The target is human Pleckstrin homology domain-containing family N member 1 (PH domain): VVHYAKVQLRFQHSQDVSDCYLELFPAHLYFQAHGSEGLTFQGLLPLTELSVCPLEGSREHAFQITGPLPAPLLVLCPSRAELDRWLYHLEKQTALL

The starting antibody Fv, with each chain numbered sequentially: VH: QVQLQESGPGLVKPSETLSLTCTVSGFSVTNIILHWVRQAPGKGLEWLGVIDRRGDTYYNTPFTSRLTISVDTSKNQFSLKLSSVTAADTAVYYCAREILNYFLHWGQGTLVTVSS VL: EIVLTQSPDFQSVTPKEKVTITCRASQSVGLNLHWYQQKPDQSPKLLIKHATRLNSGIPSRFSGSGSGTDFTLTINSLEAEDAATYYCQQSQSSPWTFGQGTKLEIK

The predicted pose of the binder on its target:
Amino acid sequence: VVHYAKVQLRFQHSQDVSDCYLELFPAHLYFQAHGSEGLTFQGLLPLTELSVCPLEGSREHAFQITGPLPAPLLVLCPSRAELDRWLYHLEKQTALL
Amino acid sequence: QVQLQESGPGLVKPSETLSLTCTVSGFSVTNIILHWVRQAPGKGLEWLGVIDRRGDTYYNTPFTSRLTISVDTSKNQFSLKLSSVTAADTAVYYCAREILNYFLHWGQGTLVTVSS
Amino acid sequence: EIVLTQSPDFQSVTPKEKVTITCRASQSVGLNLHWYQQKPDQSPKLLIKHATRLNSGIPSRFSGSGSGTDFTLTINSLEAEDAATYYCQQSQSSPWTFGQGTKLEIK
């Protein structure tokens, strides 16, 4: 694995926030999140099919992922440093493809 | 790393078609989102259009009737064709690779002069 | 189309002084605002990405700030090699657009 960190995930239309590890592989991004009532969501997302954008605003350290997903996915990082690491690693892996 | 290099004729006559290639070294064009940007002498940068990884193109409004951006995967090249050129199309033309919505890699640029 | 307006168009600056260049967008671009440096007869070079993130290899005297419609590029202690034209560029919506540029010269 190239990078992984504990993050919070939230789909744009939901108030459900899930703690999970987000894992970056050389060509894929992987996560497994558990919602309320035992619902599970996982994704193995090819980097070439993703769009990634940091979110506007100073209150959260977050980026948004769009691609082969039912809705845009917000990734909430615990710090600005972790957000910067994610954007750095995503840029580097995408550039290598 | 990825290298981008523009090539084509330096001189094109008015009313003819300007044709350029962007040759990619180091990676397959199938993984590259490629933009074309131009700059008239002494002027600013002007975005022309993009071809995404799926081969879909999007052009700046003034160029929609004249501009074609394409990819040839067998030659590992992108192409730009601009028809019906005038002196206003004289510029340095760049190809640029997008990563995360910004232009991380640029070619060296190639000057095209439109003149009789 | 989103118009980016830079200020000033031109500035003559003494070395070691602080330089501030602004970029204003006609509608919100969020954080999708980037800054490039271009020296004569060269390709643009990425300085700042997503409004505030310094690109790898760029000296720490460069910084960016802002979000939405108002953005600033700052050079904290100008060096002679910083004489160049600076462009902001938005990628929030098609067509992507550049500011008109700000030329910096050394006094």
């Amino acid at each position: 694995v190239v990078h992984y960190a504990k993050v919070q995930l939230r789909f744009q239309h939901s108030q459900d926030v899930s703690d999970c590890y987000l894992e970056l592989f050389p060509a894929h991004l992987y996560f497994q999140a558990h919602g309320s009532e035992g619902l599970t969501f996982q994704g193995l997302l090819p980097l070439t099919e993703l769009s990634v954008c940091p979110l506007e605003g100073s209150r959260e350290h977050a980026f948004q992922i769009t691609g082969p997903l039912p809705a845009p996915l917000l990734v909430l990082c615990p710090s600005r440093a972790e957000l910067d690491r994610w954007l750095y690693h995503l840029e580097k892996q995408t550039a290598l493809l | 790393q990825v290298q981008l290099q523009e090539s084509g004729p330096g001189l094109v006559k008015p009313s003819e078609t300007l044709s350029l290639t962007c040759t990619v070294s180091g990676f397959s064009v199938t993984n590259i989102i490629l933009h074309w940007v131009r700059q008239a002498p002494g002027k600013g940068l002007e975005w022309l259009g993009v071809i995404d990884r799926r081969g879909d193109t999007y052009y700046n409004t003034p160029f929609t009737s004249r501009l074609t951006i394409s990819v040839d995967t067998s030659k590992n090249q992108f192409s730009l064709k601009l028809s019906s050129v005038t002196a206003a199309d004289t510029a340095v033309y760049y190809c640029a690779r997008e990563i995360l919505n910004y232009f991380l890699h640029w070619g060296q640029g190639t000057l095209v002069t439109v003149s009789s | 189309e989103i118009v980016l307006t830079q200020s000033p168009d031109f500035q003559s600056v003494t070395p070691k002084e602080k330089v501030t260049i602004t970029c204003r967008a006609s509608q919100s671009v969020g954080l999708n605002l980037h800054w490039y440096q271009q020296k004569p007869d060269q390709s643009p070079k990425l300085l700042i990405k997503h409004a505030t993130r310094l690109n790898s290899g760029i000296p720490s005297r460069f910084s960016g700030s802002g979000s939405g419609t108002d953005f600033t590029l700052t050079i904290n202690s100008l060096e002679a090699e910083d004489a160049a034209t600076y462009y902001c560029q938005q990628s929030q919506s098609s067509p992507w657009t550049f500011g008109q540029g700000t030329k910096l010269e050394i006094k």

All structures and outcomes here are computed predictions, and none has been checked in the laboratory.

## Step 1: Heavy-chain 98

What does heavy-chain E98->A do, given that this CDR-H3 glutamate has no lasting contact with the target?

The variant is predicted to bind far worse, so the starting antibody remains the working design. The model cannot place the variant reliably on the target. Contacts do not explain this; the glutamate may help shape its loop.

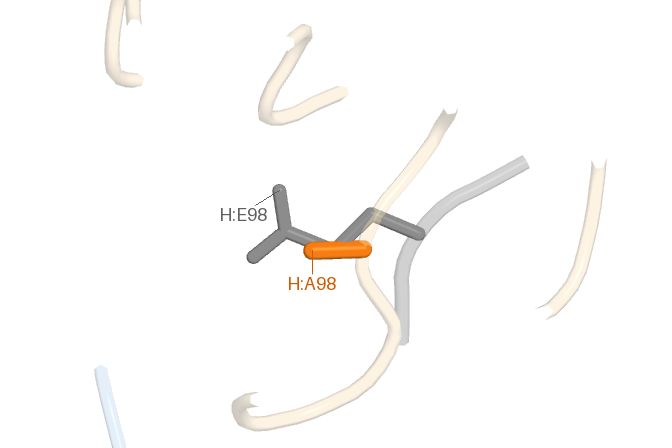
Heavy-chain E98->A is shown with the old side chain gray and the new one orange; target residues, blue in close-ups, are too distant to appear. Dashes in these pictures mark polar contacts in a single prediction; the text goes by what most predictions agree on, which may be fewer bonds.

## Step 2: Heavy-chain 53

Heavy-chain R53 rests against target T48 and hydrogen-bonds to its backbone. How does R53->L fare?

It comes out far behind in the prediction and is dropped. No dependable binding arrangement emerges. A leucine side chain cannot donate a hydrogen bond, which probably costs the antibody an anchor.

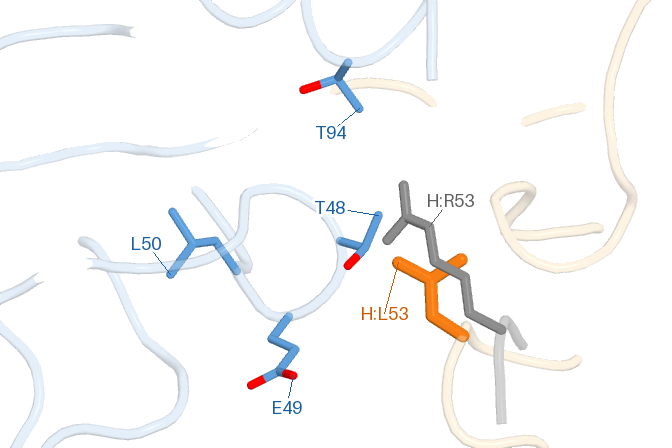
Heavy-chain R53->L is shown with target T48, E49, L50 and T94.

## Step 3: Light-chain 31

Light-chain L31 lies against target loop residues P54 and E56. What follows from L31->H?

The mutation is predicted to be strongly deleterious, and leucine stays. The modelled complex becomes uncertain, perhaps because a polar ring fits this loop less well than an aliphatic side chain.

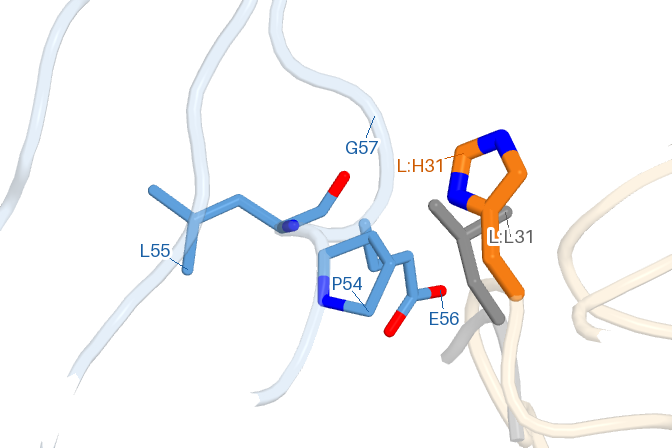
Light-chain L31->H is shown with target P54, L55, E56 and G57.

## Step 4: Heavy-chain 53 and 104

What about heavy-chain R53->L + L104->K, replacing the arginine at target T48 and a leucine that touches target E91?

The pair is far inferior by the score and is discarded. Its position on the target is unresolved. Lysine could in principle pair with glutamate, but it does not rescue R53->L, and its own effect is unknown.

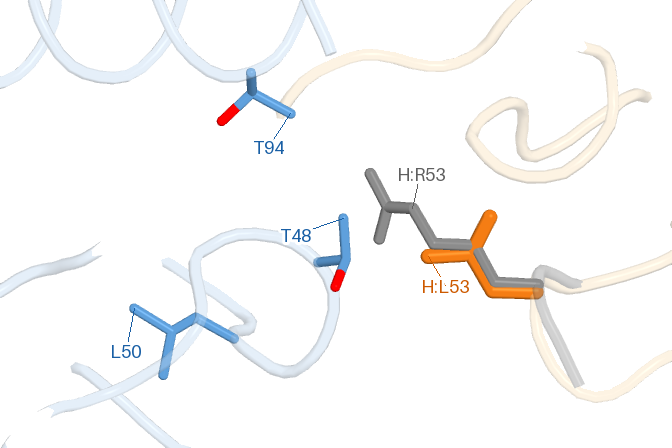
Heavy-chain R53->L is overlaid on the earlier design's pose, beside target T48, L50 and T94.

## Step 5: Light-chain 31

How does light-chain L31->V, which shortens the side chain touching target P54 and E56, affect the design?

It is predicted to be neutral, and the working design keeps leucine. Valine holds both contacts, although heavy-chain N31 loses its hydrogen bond to the backbone of target L97. Together with step 3, this suggests that aliphatic character matters more here than exact length.

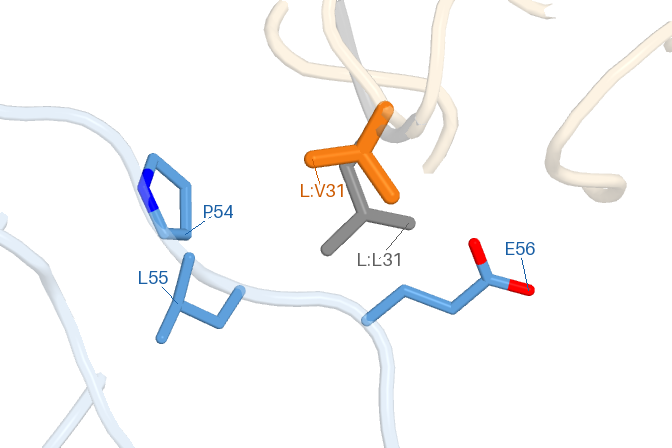
Light-chain L31->V is shown with target P54, L55 and E56.

## Step 6: Heavy-chain 99 and light-chain 53

Heavy-chain I99 sits on target helix residues E91, T94 and A95, while light-chain R53 touches target L87. What comes of heavy-chain I99->N + light-chain R53->V?

By the model, this variant is far less likely to bind, and it is set aside. Its contacts cannot be assigned reliably. Asparagine may cover the helix poorly, or valine may fall short of target L87.

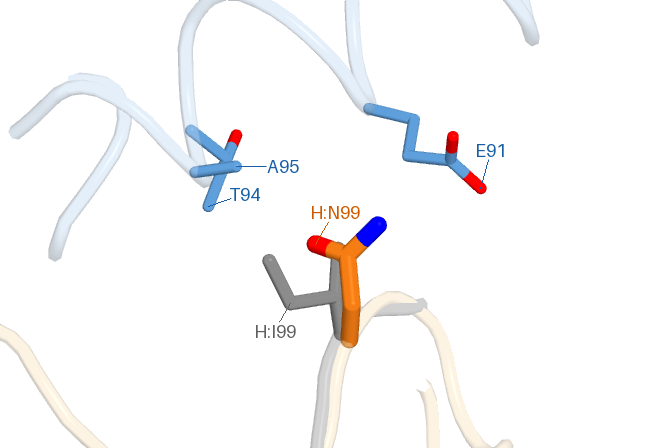
Heavy-chain I99->N is overlaid on the earlier design's pose, beside target E91, T94 and A95.

## Step 7: Heavy-chain 97 and 100

Heavy-chain R97 hydrogen-bonds to the backbone of target T94 and A95, and heavy-chain L100 contacts target V52 and E91. How does R97->Y + L100->Q compare?

It is predicted to bind far worse, so neither mutation is kept. The model settles on no clear complex. Losing arginine's backbone bonds could be responsible, as could putting a polar amide beside target V52.

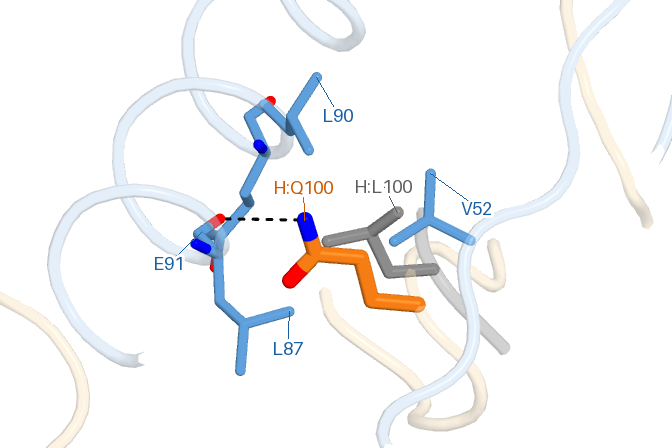
Heavy-chain L100->Q is shown with target V52, L87, L90 and E91.

## Step 8: Heavy-chain 31 and light-chain 53

Heavy-chain N31 touches target T48 and L97, hydrogen-bonding to the latter's backbone, and light-chain R53 meets target L87. What does heavy-chain N31->P + light-chain R53->Y do?

The pair comes out behind in the prediction and is not adopted. Tyrosine reaches target P54 as well as L87, but proline makes no lasting contact, and heavy-chain F27 loses touch with target L96 and L97. Those losses plausibly outweigh anything tyrosine adds.

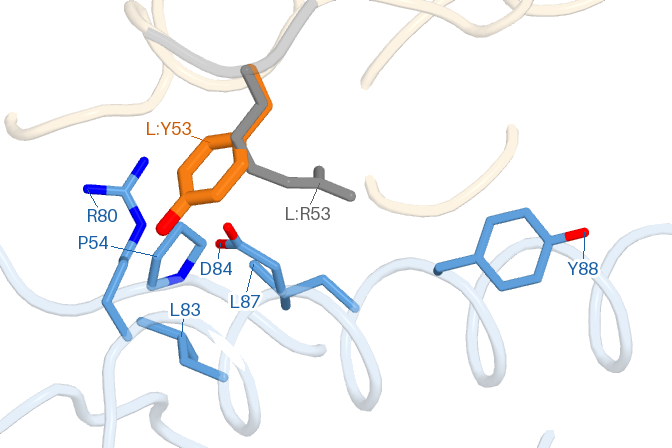
Light-chain R53->Y is shown with target residues including P54, R80, D84 and L87.

## Step 9: Heavy-chain 27

Heavy-chain F27 lies across target A95, L96 and L97. What is the effect of F27->L?

The variant is predicted to bind better and becomes the working design. Leucine touches only target L97, so added contact is not the explanation. A smaller side chain may sit more comfortably at the end of the target helix.

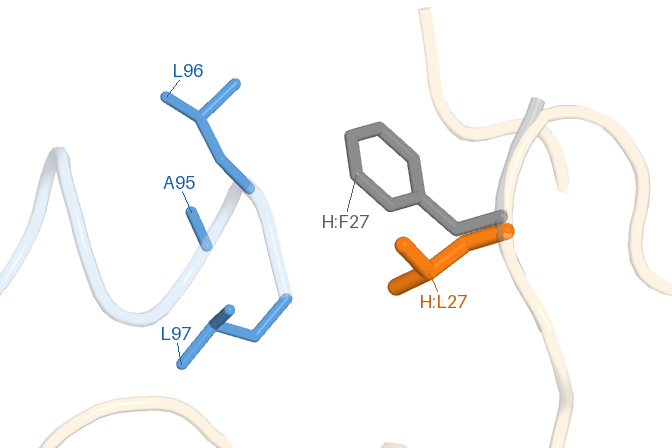
Heavy-chain F27->L is shown with target A95, L96 and L97.

## Step 10: Heavy-chain 31

Heavy-chain N31 now touches target T48 and still bonds to the backbone of target L97. How does N31->L fare?

The model rates it far less likely to bind, and asparagine stays. No trustworthy placement is found. Leucine is similar in size but lacks the amide, which points to a need for polar character here.

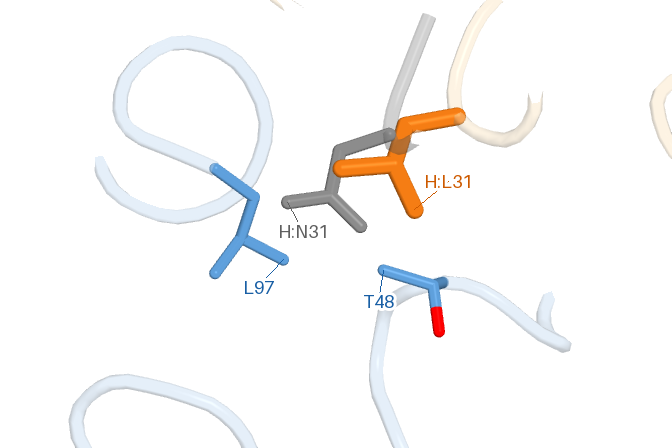
Heavy-chain N31->L is shown with target T48 and L97.

## Step 11: Heavy-chain 99 and 102

Heavy-chain I99 covers target E91, T94 and A95, and heavy-chain Y102 touches and hydrogen-bonds to that same glutamate. What follows from I99->L + Y102->L?

This combination is predicted to be strongly deleterious and is dropped. The binding geometry becomes uncertain. Loss of the tyrosine hydroxyl is a plausible cause, though altered branching at heavy-chain 99 may also spoil the fit.

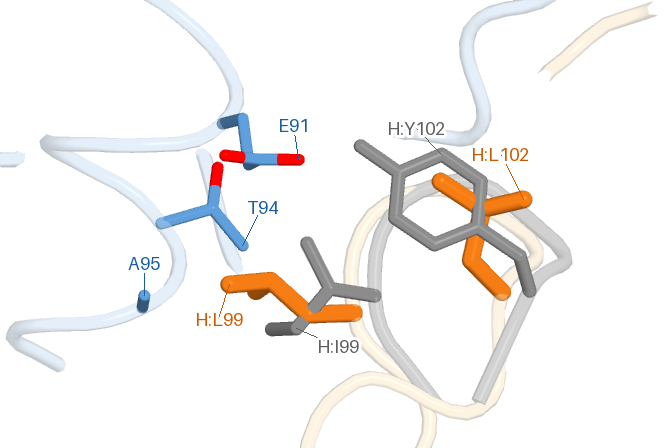
Heavy-chain I99->L + Y102->L is overlaid on the earlier design's pose, beside target E91, T94 and A95.

## Step 12: Heavy-chain 100 and light-chain 52

Heavy-chain L100 contacts target V52 and E91, while light-chain T52 only grazes target R80. What comes of heavy-chain L100->M + light-chain T52->S?

The pair comes out ahead in the prediction, and both mutations join the working design. Methionine keeps leucine's contacts and adds target L87 and L90, while serine still just brushes target R80. Fuller coverage of a hydrophobic patch is the likely reason, but neither mutation is tested alone.

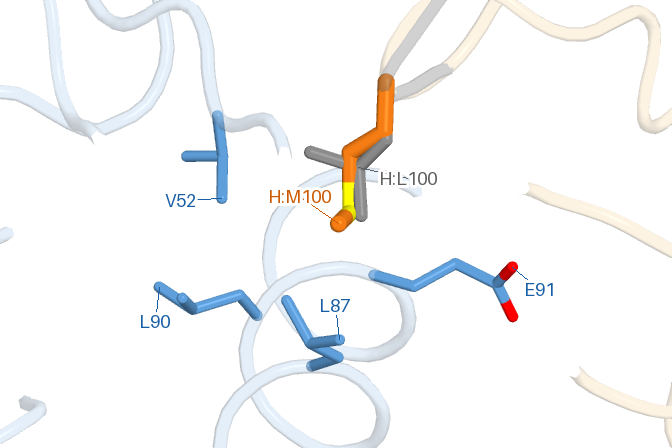
Heavy-chain L100->M is shown with target V52, L87, L90 and E91.

## Step 13: Heavy-chain 27 and 31

Heavy-chain L27 touches target L97, and heavy-chain N31 bonds to that residue's backbone while contacting target T48. How does L27->M + N31->Y compare?

By the score it is far inferior, and the working design stands. Methionine still meets target L97, and tyrosine touches target T48 and L97 without the hydrogen bond. Heavy-chain L104 also loses contact with target E91. Step 10 makes the loss of asparagine the likelier cause, without clearing methionine.

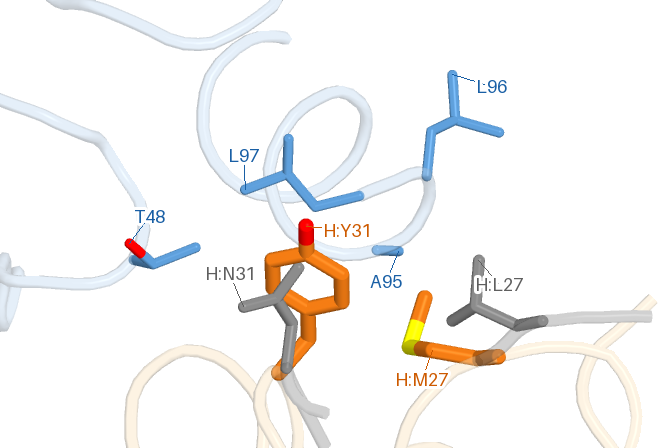
Heavy-chain L27->M + N31->Y is shown with target T48, A95, L96 and L97.

## Step 14: Heavy-chain 101 and light-chain 49

Heavy-chain N101 skims target S51 and V52, and light-chain framework residue K49 forms a salt bridge with target E91. What does heavy-chain N101->G + light-chain K49->H do?

Predicted binding is far worse, so both are discarded. The model offers no reliable complex. Histidine, shorter and mostly uncharged, probably cannot keep the salt bridge, and glycine may loosen CDR-H3.

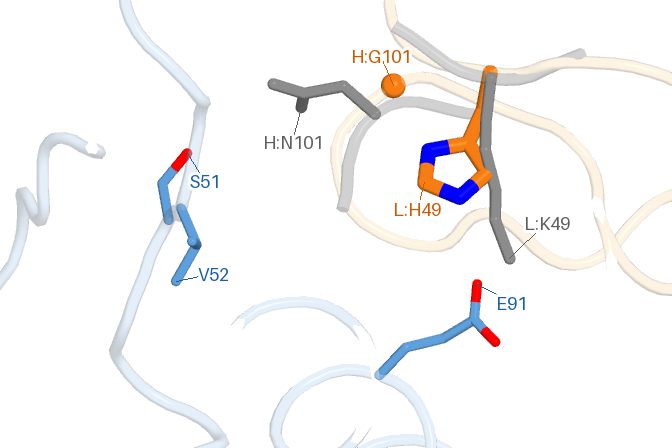
Heavy-chain N101->G + light-chain K49->H is overlaid on the earlier design's pose, beside target S51, V52 and E91.

## Step 15: Heavy-chain 100

Heavy-chain M100 nestles among target V52, L87, L90 and E91. What is the effect of M100->E?

It falls far behind in the prediction, and methionine is retained. The variant has no well-defined position on the target. A carboxylate here would probably be costly to bury among hydrophobic residues and be repelled by target E91.

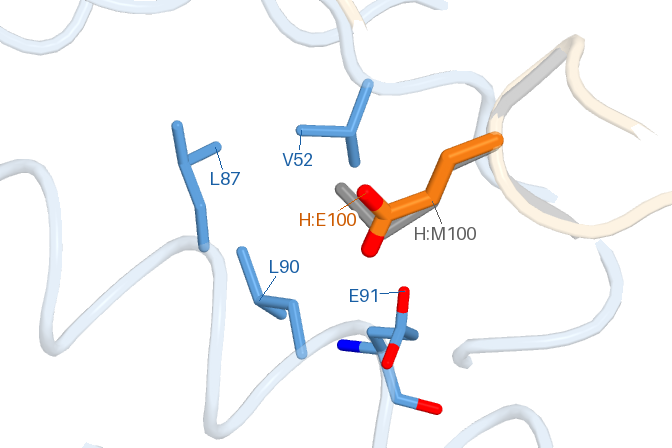
Heavy-chain M100->E is overlaid on the earlier design's pose, beside target V52, L87, L90 and E91.

## Step 16: Heavy-chain 101 and 104

Heavy-chain N101 lightly brushes target S51 and V52, and heavy-chain L104 leans on target E91. How does N101->E + L104->I fare?

The pair is far inferior by the score and is not kept. Neither new residue holds a contact, heavy-chain N31 loses target T48, and light-chain L31 loses target L55. The new charge or the changed branching may disturb CDR-H3 and shift the wider interface.

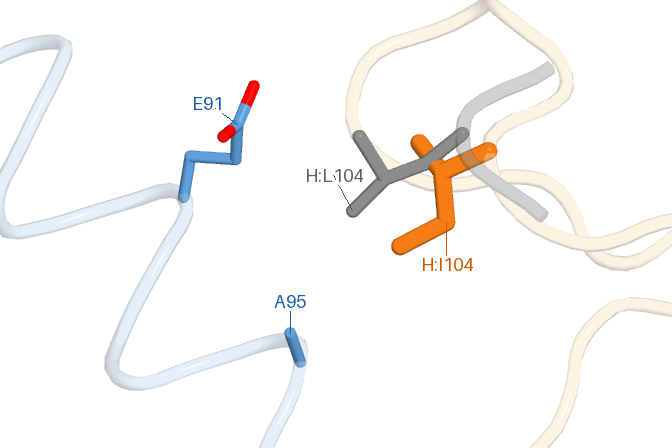
Heavy-chain L104->I is shown with target E91 and A95.

## Step 17: Light-chain 31 and 50

Light-chain L31 now lies along target P54, L55 and E56, and light-chain H50 touches the same proline. What follows from L31->H + H50->L?

The model finds this variant far less likely to bind, and it is dropped. Leucine keeps the contact with target P54, but the new histidine only grazes target L55 and G57. Light-chain R53 also ends up near the like-charged target R80. Poorer packing on the loop would agree with step 3, though H50->L may contribute.

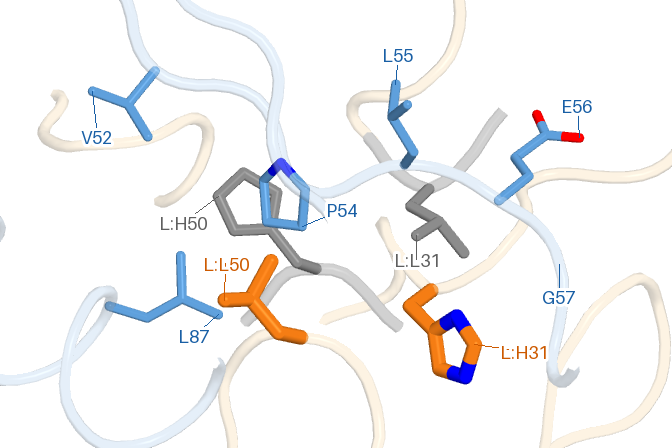
Light-chain L31->H + H50->L is shown with target residues including P54, L55, E56 and G57.

## What this target wants

The best design carries heavy-chain F27->L + heavy-chain L100->M + light-chain T52->S. It is predicted to bind far better than the start, with a confidently modelled interface.

Its sequence is: VH: QVQLQESGPGLVKPSETLSLTCTVSGLSVTNIILHWVRQAPGKGLEWLGVIDRRGDTYYNTPFTSRLTISVDTSKNQFSLKLSSVTAADTAVYYCAREIMNYFLHWGQGTLVTVSS VL: EIVLTQSPDFQSVTPKEKVTITCRASQSVGLNLHWYQQKPDQSPKLLIKHASRLNSGIPSRFSGSGSGTDFTLTINSLEAEDAATYYCQQSQSSPWTFGQGTKLEIK

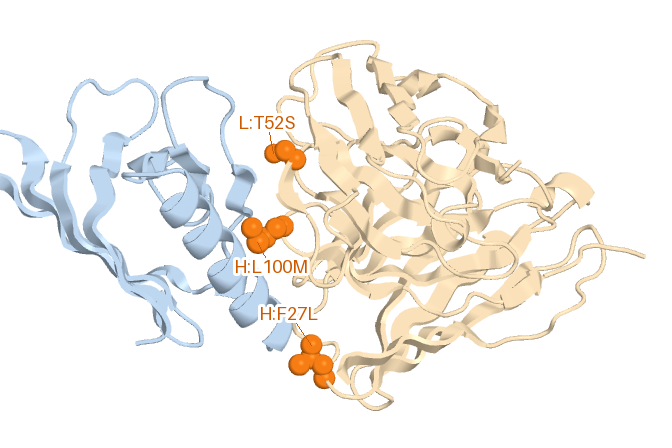
The final complex is shown with the target pale blue, the antibody pale orange and the side chains that differ from the start as orange spheres.

The predictions favor an interface centered on target E91. Light-chain K49 supplies a positive charge, heavy-chain Y102 a hydrogen bond, and heavy-chain I99 and L104 nonpolar packing. These four are changed only in paired mutations, so their individual importance is inferred. Next to them, the patch of target V52, L87 and L90 appears to suit a long, flexible hydrophobic residue such as methionine at heavy-chain 100.

Around this center, the predictions favor polar side chains that bond to the target backbone: heavy-chain R53 to target T48, heavy-chain N31 to target L97 and, on less direct evidence, heavy-chain R97 to target A95. They prefer leucine to phenylalanine at heavy-chain 27, and leucine or valine to histidine at light-chain 31. The final model also has light-chain R53 in a salt bridge with target D84 and light-chain S67 hydrogen-bonded to target E56.

The predictions argue against a negative charge at heavy-chain 100 and against trading backbone-bonding residues for hydrophobic ones. They also discourage treating a residue as expendable because it does not touch the target: heavy-chain E98 makes no lasting contact, yet replacing it with alanine is predicted to be strongly deleterious.